The binder covers a patch of a peptidase C51 domain-containing protein where strands, loops and short helical stretches meet. The surface is largely aromatic and aliphatic, with a few charged side chains.

Target sequence: MVNAPTGPMLATTRLTCQHTTWMGDARTWPSSARSAGGWTVSSQPRVPSIIVIQPGYQGCGATGHVAVVERINGDGSVYTSNWNYEFNGKGGLYTTSYGNFNTGSGVSFIWK

Starting binder, 63 residues: DERDLREARELYRRVVEKTDNEAIRQFFQIMLTLVQKTSSPKSRKDMVATLREEYDRVEAANQ

Here is the predicted structure of the unmutated complex.
């Protein structure tokens, strides 16, 4: 272990994962919810809840996708409200749009 | 209760004024939507408490 030449020796060693925030990429939200406590993370849909879709599933990019589940459809898919997401040429940057996603692989639901 | 919804909206407004970070803005937008859709007063209050804690972190980072 190398001694610091000046200042408090411990200041630099405590910066690490201590500042965990729930405000990273969508793909990390299930892990963040588990760490925060008081939130349920489940593979089963619920209304209302946050849906998280992992990269590579349902056309989602490298950061994943989050939205709010508005209802569970009769076929088991979920109808969602989305921020900055385009469905059939509607929605997009800085707008809310609505669309369906499937449950299953790569999908988690978060609620309190 | 409208008080919790009002606070969630205000926290979102303040965040947008403080940062252009899309991940941060997304968190507050999604949580505001969730608060709007939640009928349980206890759950809404707890969600708003989470928003408040995260807002304080954004403020501290901008100091």
């Amino acid at each position: 272990m190398v001694n610091a030449p000046t200042g408090p020796m411990l200041a630099t060693t405590r910066l690490t994962c201590q500042h965990t925030t729930w405000m990273g990429d969508a793909r990390t939200w299930p892990s963040s919810a588990r760490s925060a406590g008081g939130w349920t993370v489940s593979s089963q849909p619920r209304v209302p809840s946050i849906i998280v879709i992992q990269p590579g599933y349902q056309g989602c990019g490298a950061t994943g996708h989050v939205a709010v589940v508005e209802r569970i459809n009769g076929d088991g898919s979920v109808y969602t409200s989305n921020w900055n997401y385009e469905f059939n040429g509607k929605g997009g940057l800085y707008t809310t749009s609505y669309g369906n996603f499937n449950t299953g692989s790569g999908v988690s639901f978060i609620w309190k | 209760d409208e008080r919790d919804l009002r606070e969630a909206r205000e926290l979102y407004r303040r965040v947008v004024e403080k940062t252009d970070n899309e991940a941060i803005r997304q968190f507050f937008q999604i949580m505001l939507t969730l608060v709007q859709k939640t009928s349980s007063p206890k759950s809404r209050k707890d969600m708003v408490a989470t928003l408040r804690e995260e807002y304080d972190r954004v403020e501290a980072a901008n100091q």

The binder's second helix lies across target Trp22, Met23, Trp29, Trp39, Ile50, Val66 and Val68, while its third helix reaches target Lys112. All structures and binding effects here are computed, not measured. Every change is made in the binder, on top of the running best.

## Mutant 1: K37Y/T50S

It would seem that K37Y/T50S leaves predicted affinity lower. Binder Lys37, on the second helix, lies against target Pro48 and forms a salt bridge with target Glu70. Tyrosine hydrogen-bonds to that glutamate but gives up both the charge pair and the proline contact, a plausible cost. T50S also trims a marginal contact with target Trp39.

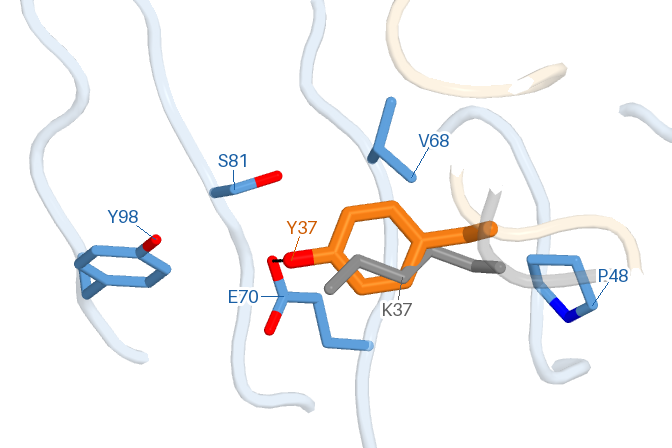
K37Y near target Pro48 and Glu70, with the old side chain gray, the new one orange and target residues blue. Each close-up shows one of several predicted models, with close polar atoms joined by dashes; the text follows the consensus of the predictions, so the two can differ.

## Mutant 2: L5I/D46E

Probably, L5I/D46E leaves the binder holding about as tightly in the model, and it is not kept. Binder position 5, on the first helix, has no lasting target contact with either side chain. At binder position 46, glutamate keeps aspartate's charge and its contact with target Lys112.

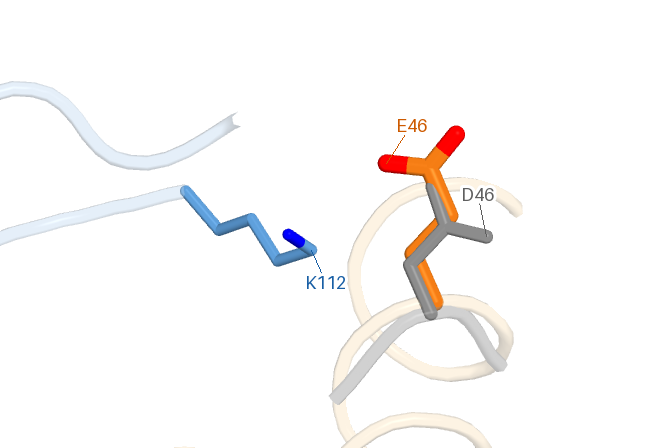
D46E beside target Lys112.

## Mutant 3: E22D/L34Y/S43R

Relative to the running best, E22D/L34Y/S43R is predicted to strongly disfavor complex formation. No reliable pose emerges, so only the old contacts offer clues. Binder Leu34 nestles among target Trp39, Pro48, Ser49 and Ile50, where a tyrosine hydroxyl may be hard to accommodate. Arginine at binder position 43 could also repel target Lys112.

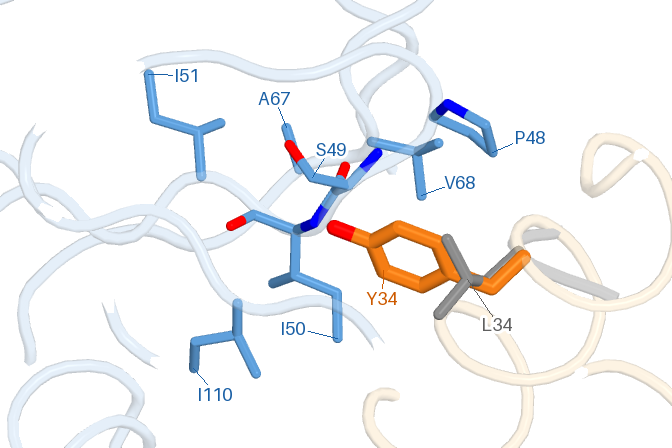
L34Y, laid onto the earlier pose, near target Pro48, Ser49 and Ile50.

## Mutant 4: F28H/L34I

The F28H/L34I variant is computed to bind far worse than the running best. Histidine loses the contact between binder Phe28 and target Met23. Isoleucine at binder position 34 trades target Trp39 for Val68, so matching leucine's size does not reproduce its fit. Either loss could matter.

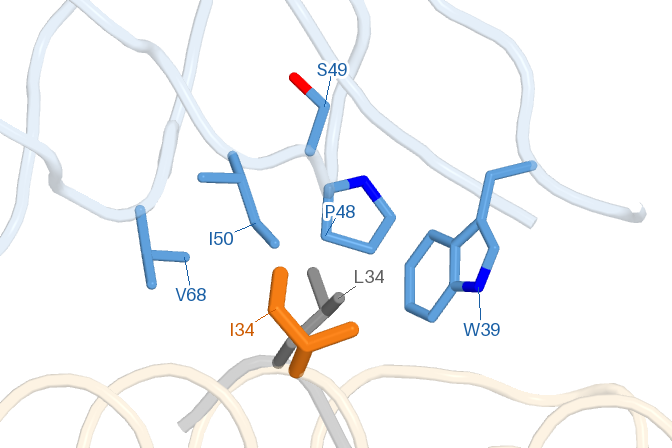
L34I among target Trp39, Pro48, Ile50 and Val68.

## Mutant 5: E22L/L34F

With E22L/L34F, the binder's modelled hold loosens. Binder Phe34 keeps leucine's neighbors and adds target Trp111, while binder Leu22 reaches target Leu93. Elsewhere, binder Arg25 gains target Tyr94 and binder Ala23 loses target Gly24. The mostly added contacts don't explain the decline.

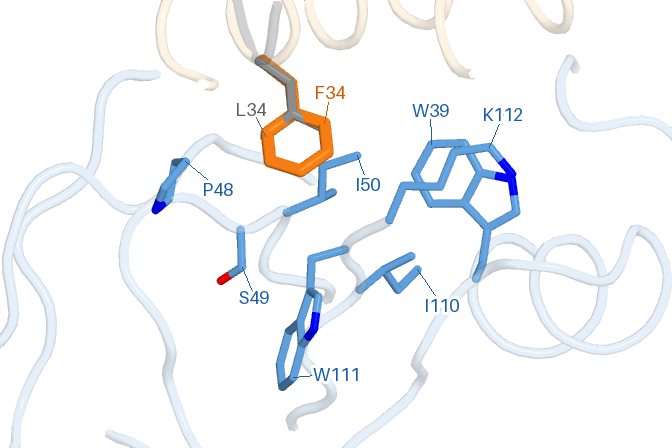
L34F among target Trp39, Pro48, Ile50 and Trp111.

## Mutant 6: I24F/F28I

The I24F/F28I variant is expected to bind less avidly than the running best. Both binder positions start out touching target Met23. The new Phe24 still does, but Ile28 does not. Methionine sits well against aromatic rings, yet moving the ring one helical turn apparently fails to replace the original pair.

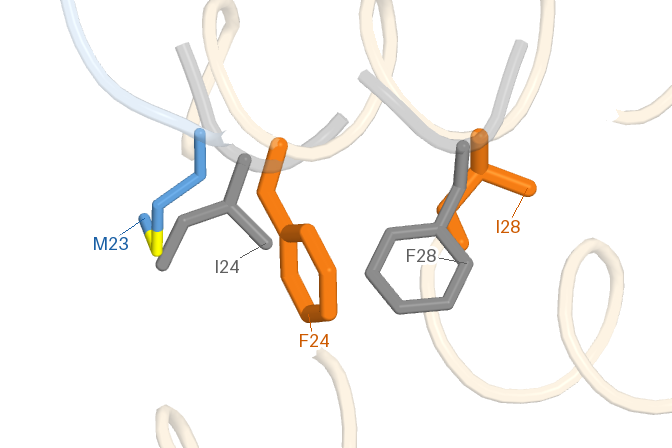
I24F/F28I around target Met23.

## Mutant 7: F28L/L34W

It would seem that F28L/L34W leaves predicted affinity much lower, with no dependable placement of the binder. Its position 28 loses the ring facing target Met23, and tryptophan may overfill the space beside target Trp39 and Ile50. The two effects cannot be separated.

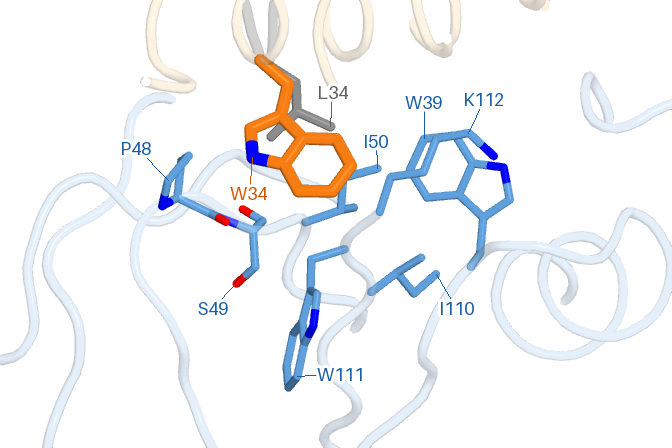
L34W, laid onto the earlier pose, near target Trp39, Pro48 and Ile50.

## Mutant 8: I30Q/L34M/T38F

Probably, I30Q/L34M/T38F leaves binding far weaker, and the model cannot settle on a pose. Binder Ile30 sits centrally against target Trp29, Ile50, Val66, Ala67 and Val68, a greasy spot that should suit glutamine's amide poorly. Methionine at binder position 34 adds flexibility, and phenylalanine adds bulk where the binder's loop residue Thr38 grazes target Pro48.

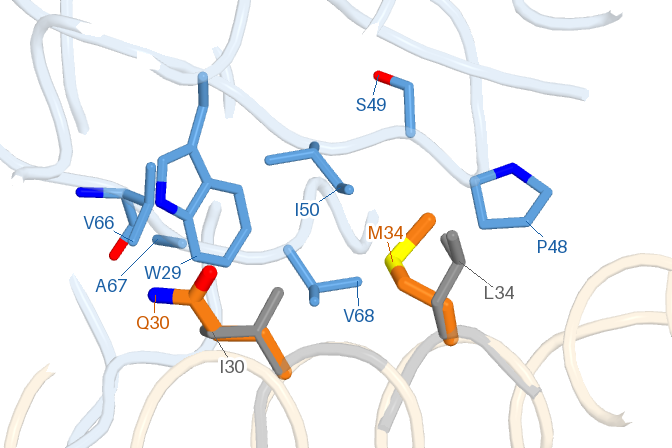
I30Q/L34M, laid onto the earlier pose, near target Trp29, Ile50 and Val68.

## Mutant 9: A23W/T50Y

Relative to the running best, A23W/T50Y is predicted to heavily disfavor the complex, whose geometry becomes uncertain. Binder Ala23 rests on target Gly24, and binder Thr50 skims target Trp39 and Lys112. Large rings at either place could prevent the helices from seating.

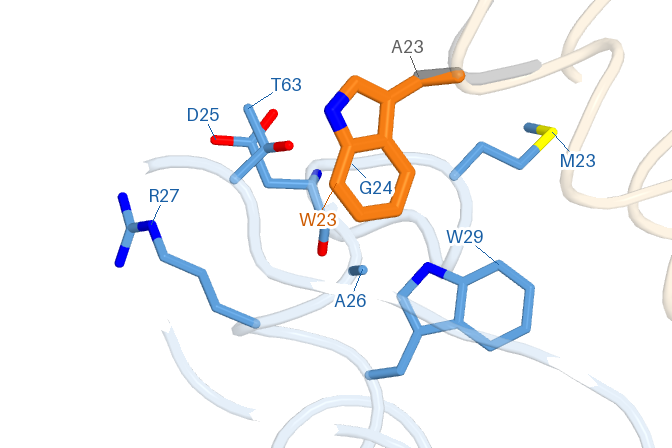
A23W, laid onto the earlier pose, near target Gly24, Asp25 and Trp29.

## Mutant 10: Q29H/K37R/E54G

The Q29H/K37R/E54G variant is computed to bind better and becomes the running best. Binder His29 meets target Trp83 as glutamine did, now with a ring. Binder Arg37 preserves the contact with target Pro48 and the salt bridge to Glu70, where its guanidinium may pair more favorably. Binder Gly54 largely gives up target Met23. With no new partners, the source of the gain is unclear.

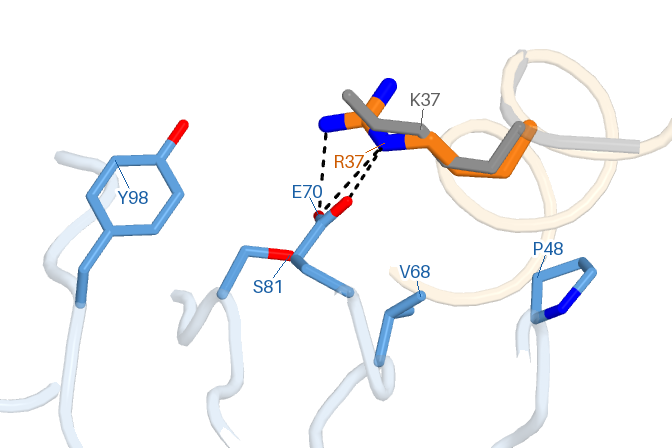
K37R near target Pro48 and Glu70.

## Mutant 11: F27I/S43P

With F27I/S43P, the modelled hold loosens sharply. Binder Phe27 lies among target Trp22, Met23 and Trp29, and isoleucine exchanges Trp22 for Gly24. Binder Pro43 touches target Lys112 but lacks serine's hydrogen bond to its backbone. Binder Gln26 leaves target Val66 and bonds to the backbone of target Trp83, while binder Ala23 and Ile30 lose target Gly24 and Ile50, respectively. The ring may therefore help seat the whole helix.

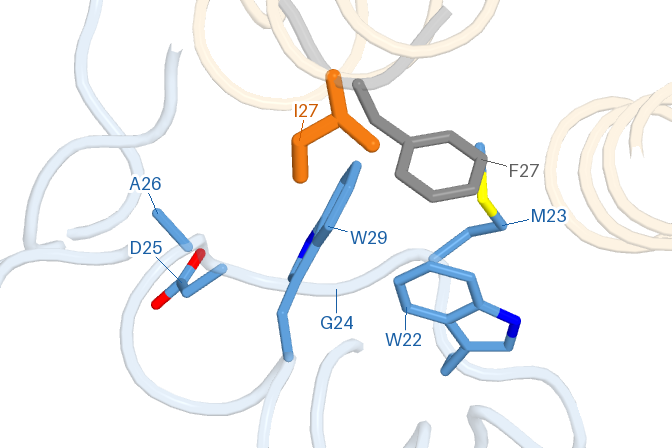
F27I among target Trp22, Met23 and Trp29.

## Mutant 12: Q26M/I30F/R57N

The Q26M/I30F/R57N variant is expected to bind much less avidly. The pose shifts, and binder Phe30 gains target Trp83 but loses Ile50. Binder Met26 only brushes target Val66, and Asn57 sheds most of arginine's faint contacts. Hydrophobicity alone may not be enough at binder position 30.

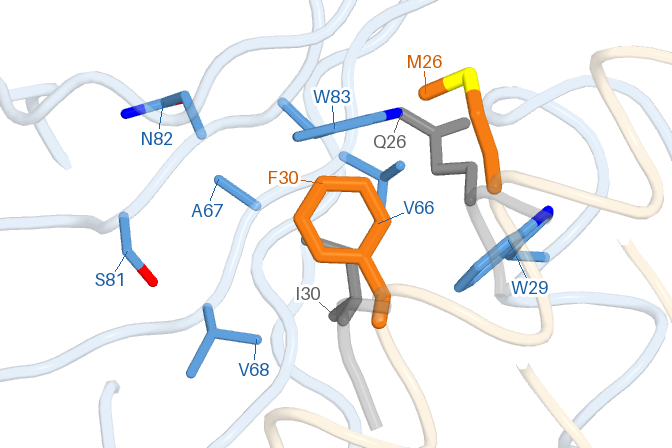
I30F/Q26M near target Trp29, Val66 and Trp83.

## Mutant 13: A23N/S43V

It would seem that A23N/S43V leaves predicted affinity higher, so both changes carry forward. Binder Asn23 stays against target Gly24 and adds a hydrogen bond to Asp25, a natural partner for an amide. Binder Val43 replaces serine's backbone hydrogen bond with nonpolar contact to target Lys112. That bond looks dispensable, though neither change is tested alone.

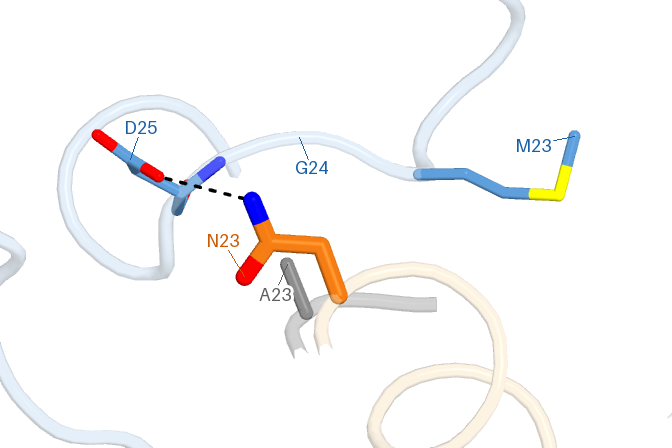
A23N beside target Gly24 and Asp25.

## Mutant 14: F27Q/R37M

Probably, F27Q/R37M leaves modelled binding far weaker, and no trustworthy pose remains. Glutamine puts a polar group between target Trp22 and Trp29, and methionine cannot form the salt bridge to target Glu70. Either could be responsible.

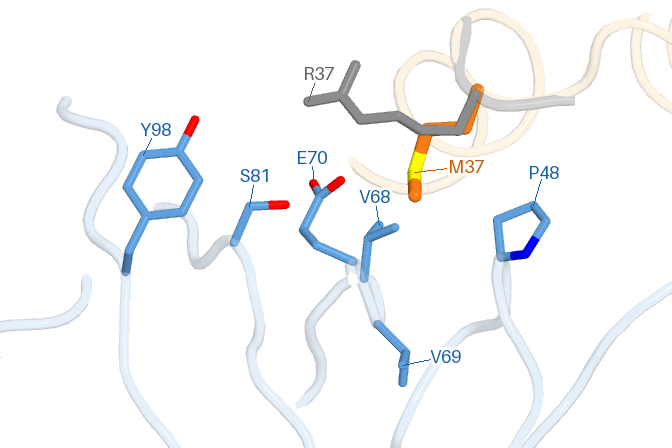
R37M, laid onto the earlier pose, near target Pro48 and Glu70.

## Mutant 15: E22V/M47I

Relative to the running best, E22V/M47I is predicted to favor complex formation, and it is kept. Binder Glu22, by now hydrogen-bonded to target Tyr94, becomes a valine that just reaches target Asn84. Binder Ile47 retains target Lys112 but loses methionine's contact with Trp39. These thinner contacts don't account for the improvement.

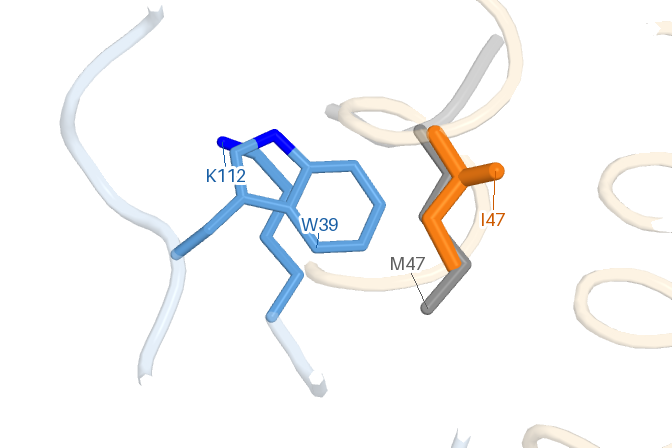
M47I near target Trp39 and Lys112.

## Mutant 16: F27P/I30G

The F27P/I30G variant is computed to bind far worse, with no credible docking. It removes the ring facing target Trp22 and Trp29 and the side chain facing target Ile50 and Val68. Proline and glycine also tend to destabilize helices, so the binding helix itself may suffer.

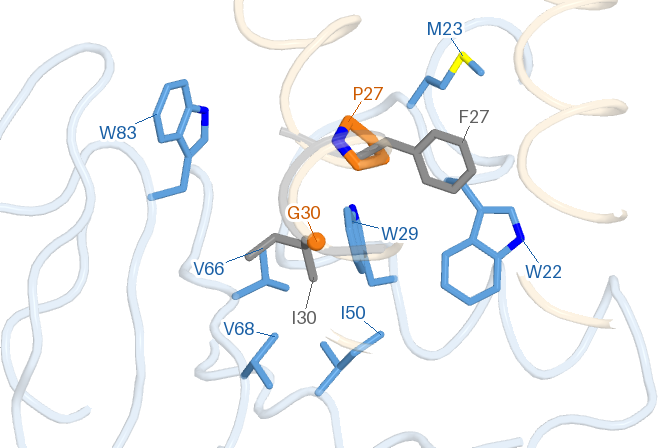
F27P/I30G, laid onto the earlier pose, near target Trp22, Trp29, Ile50 and Val68.

## The resulting design

The best design overall is mutant 15, carrying E22V/A23N/Q29H/K37R/S43V/M47I/E54G. It is predicted to bind far better than the start, with a confidently modelled interface.

Final sequence: DERDLREARELYRRVVEKTDNVNIRQFFHIMLTLVQRTSSPKVRKDIVATLREGYDRVEAANQ

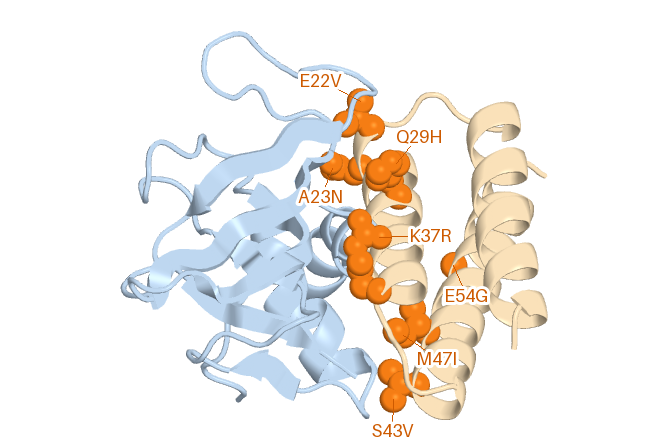
The final complex, with the target pale blue, the binder pale orange and side chains that differ from the start as orange spheres.

The predictions favor a conserved hydrophobic face on the binder's second helix. Phe27 sits between target Trp22 and Trp29, Phe28 against target Met23, Ile30 over target Ile50, Val66 and Val68, and Leu34 beside target Trp39 and Pro48. Every mutant altering one of these four fares worse, although always with other changes present. Binder Met31, never varied, completes the face against target Trp22, Trp39 and Ile50.

Around that core, the favored designs have a positive charge at binder position 37 for target Glu70, a small hydrogen-bonding residue at binder 23 for target Asp25, and histidine at binder 29 against target Trp83. Branched aliphatic residues at binder 43 and 47 sit beside target Lys112. All were adopted in combinations, so their individual worth is uncertain.

The predictions argue against polar or helix-breaking residues in the core, reshaping binder Ile30 or Leu34, removing the charge at binder 37, and placing large rings at binder 23 and 50 together.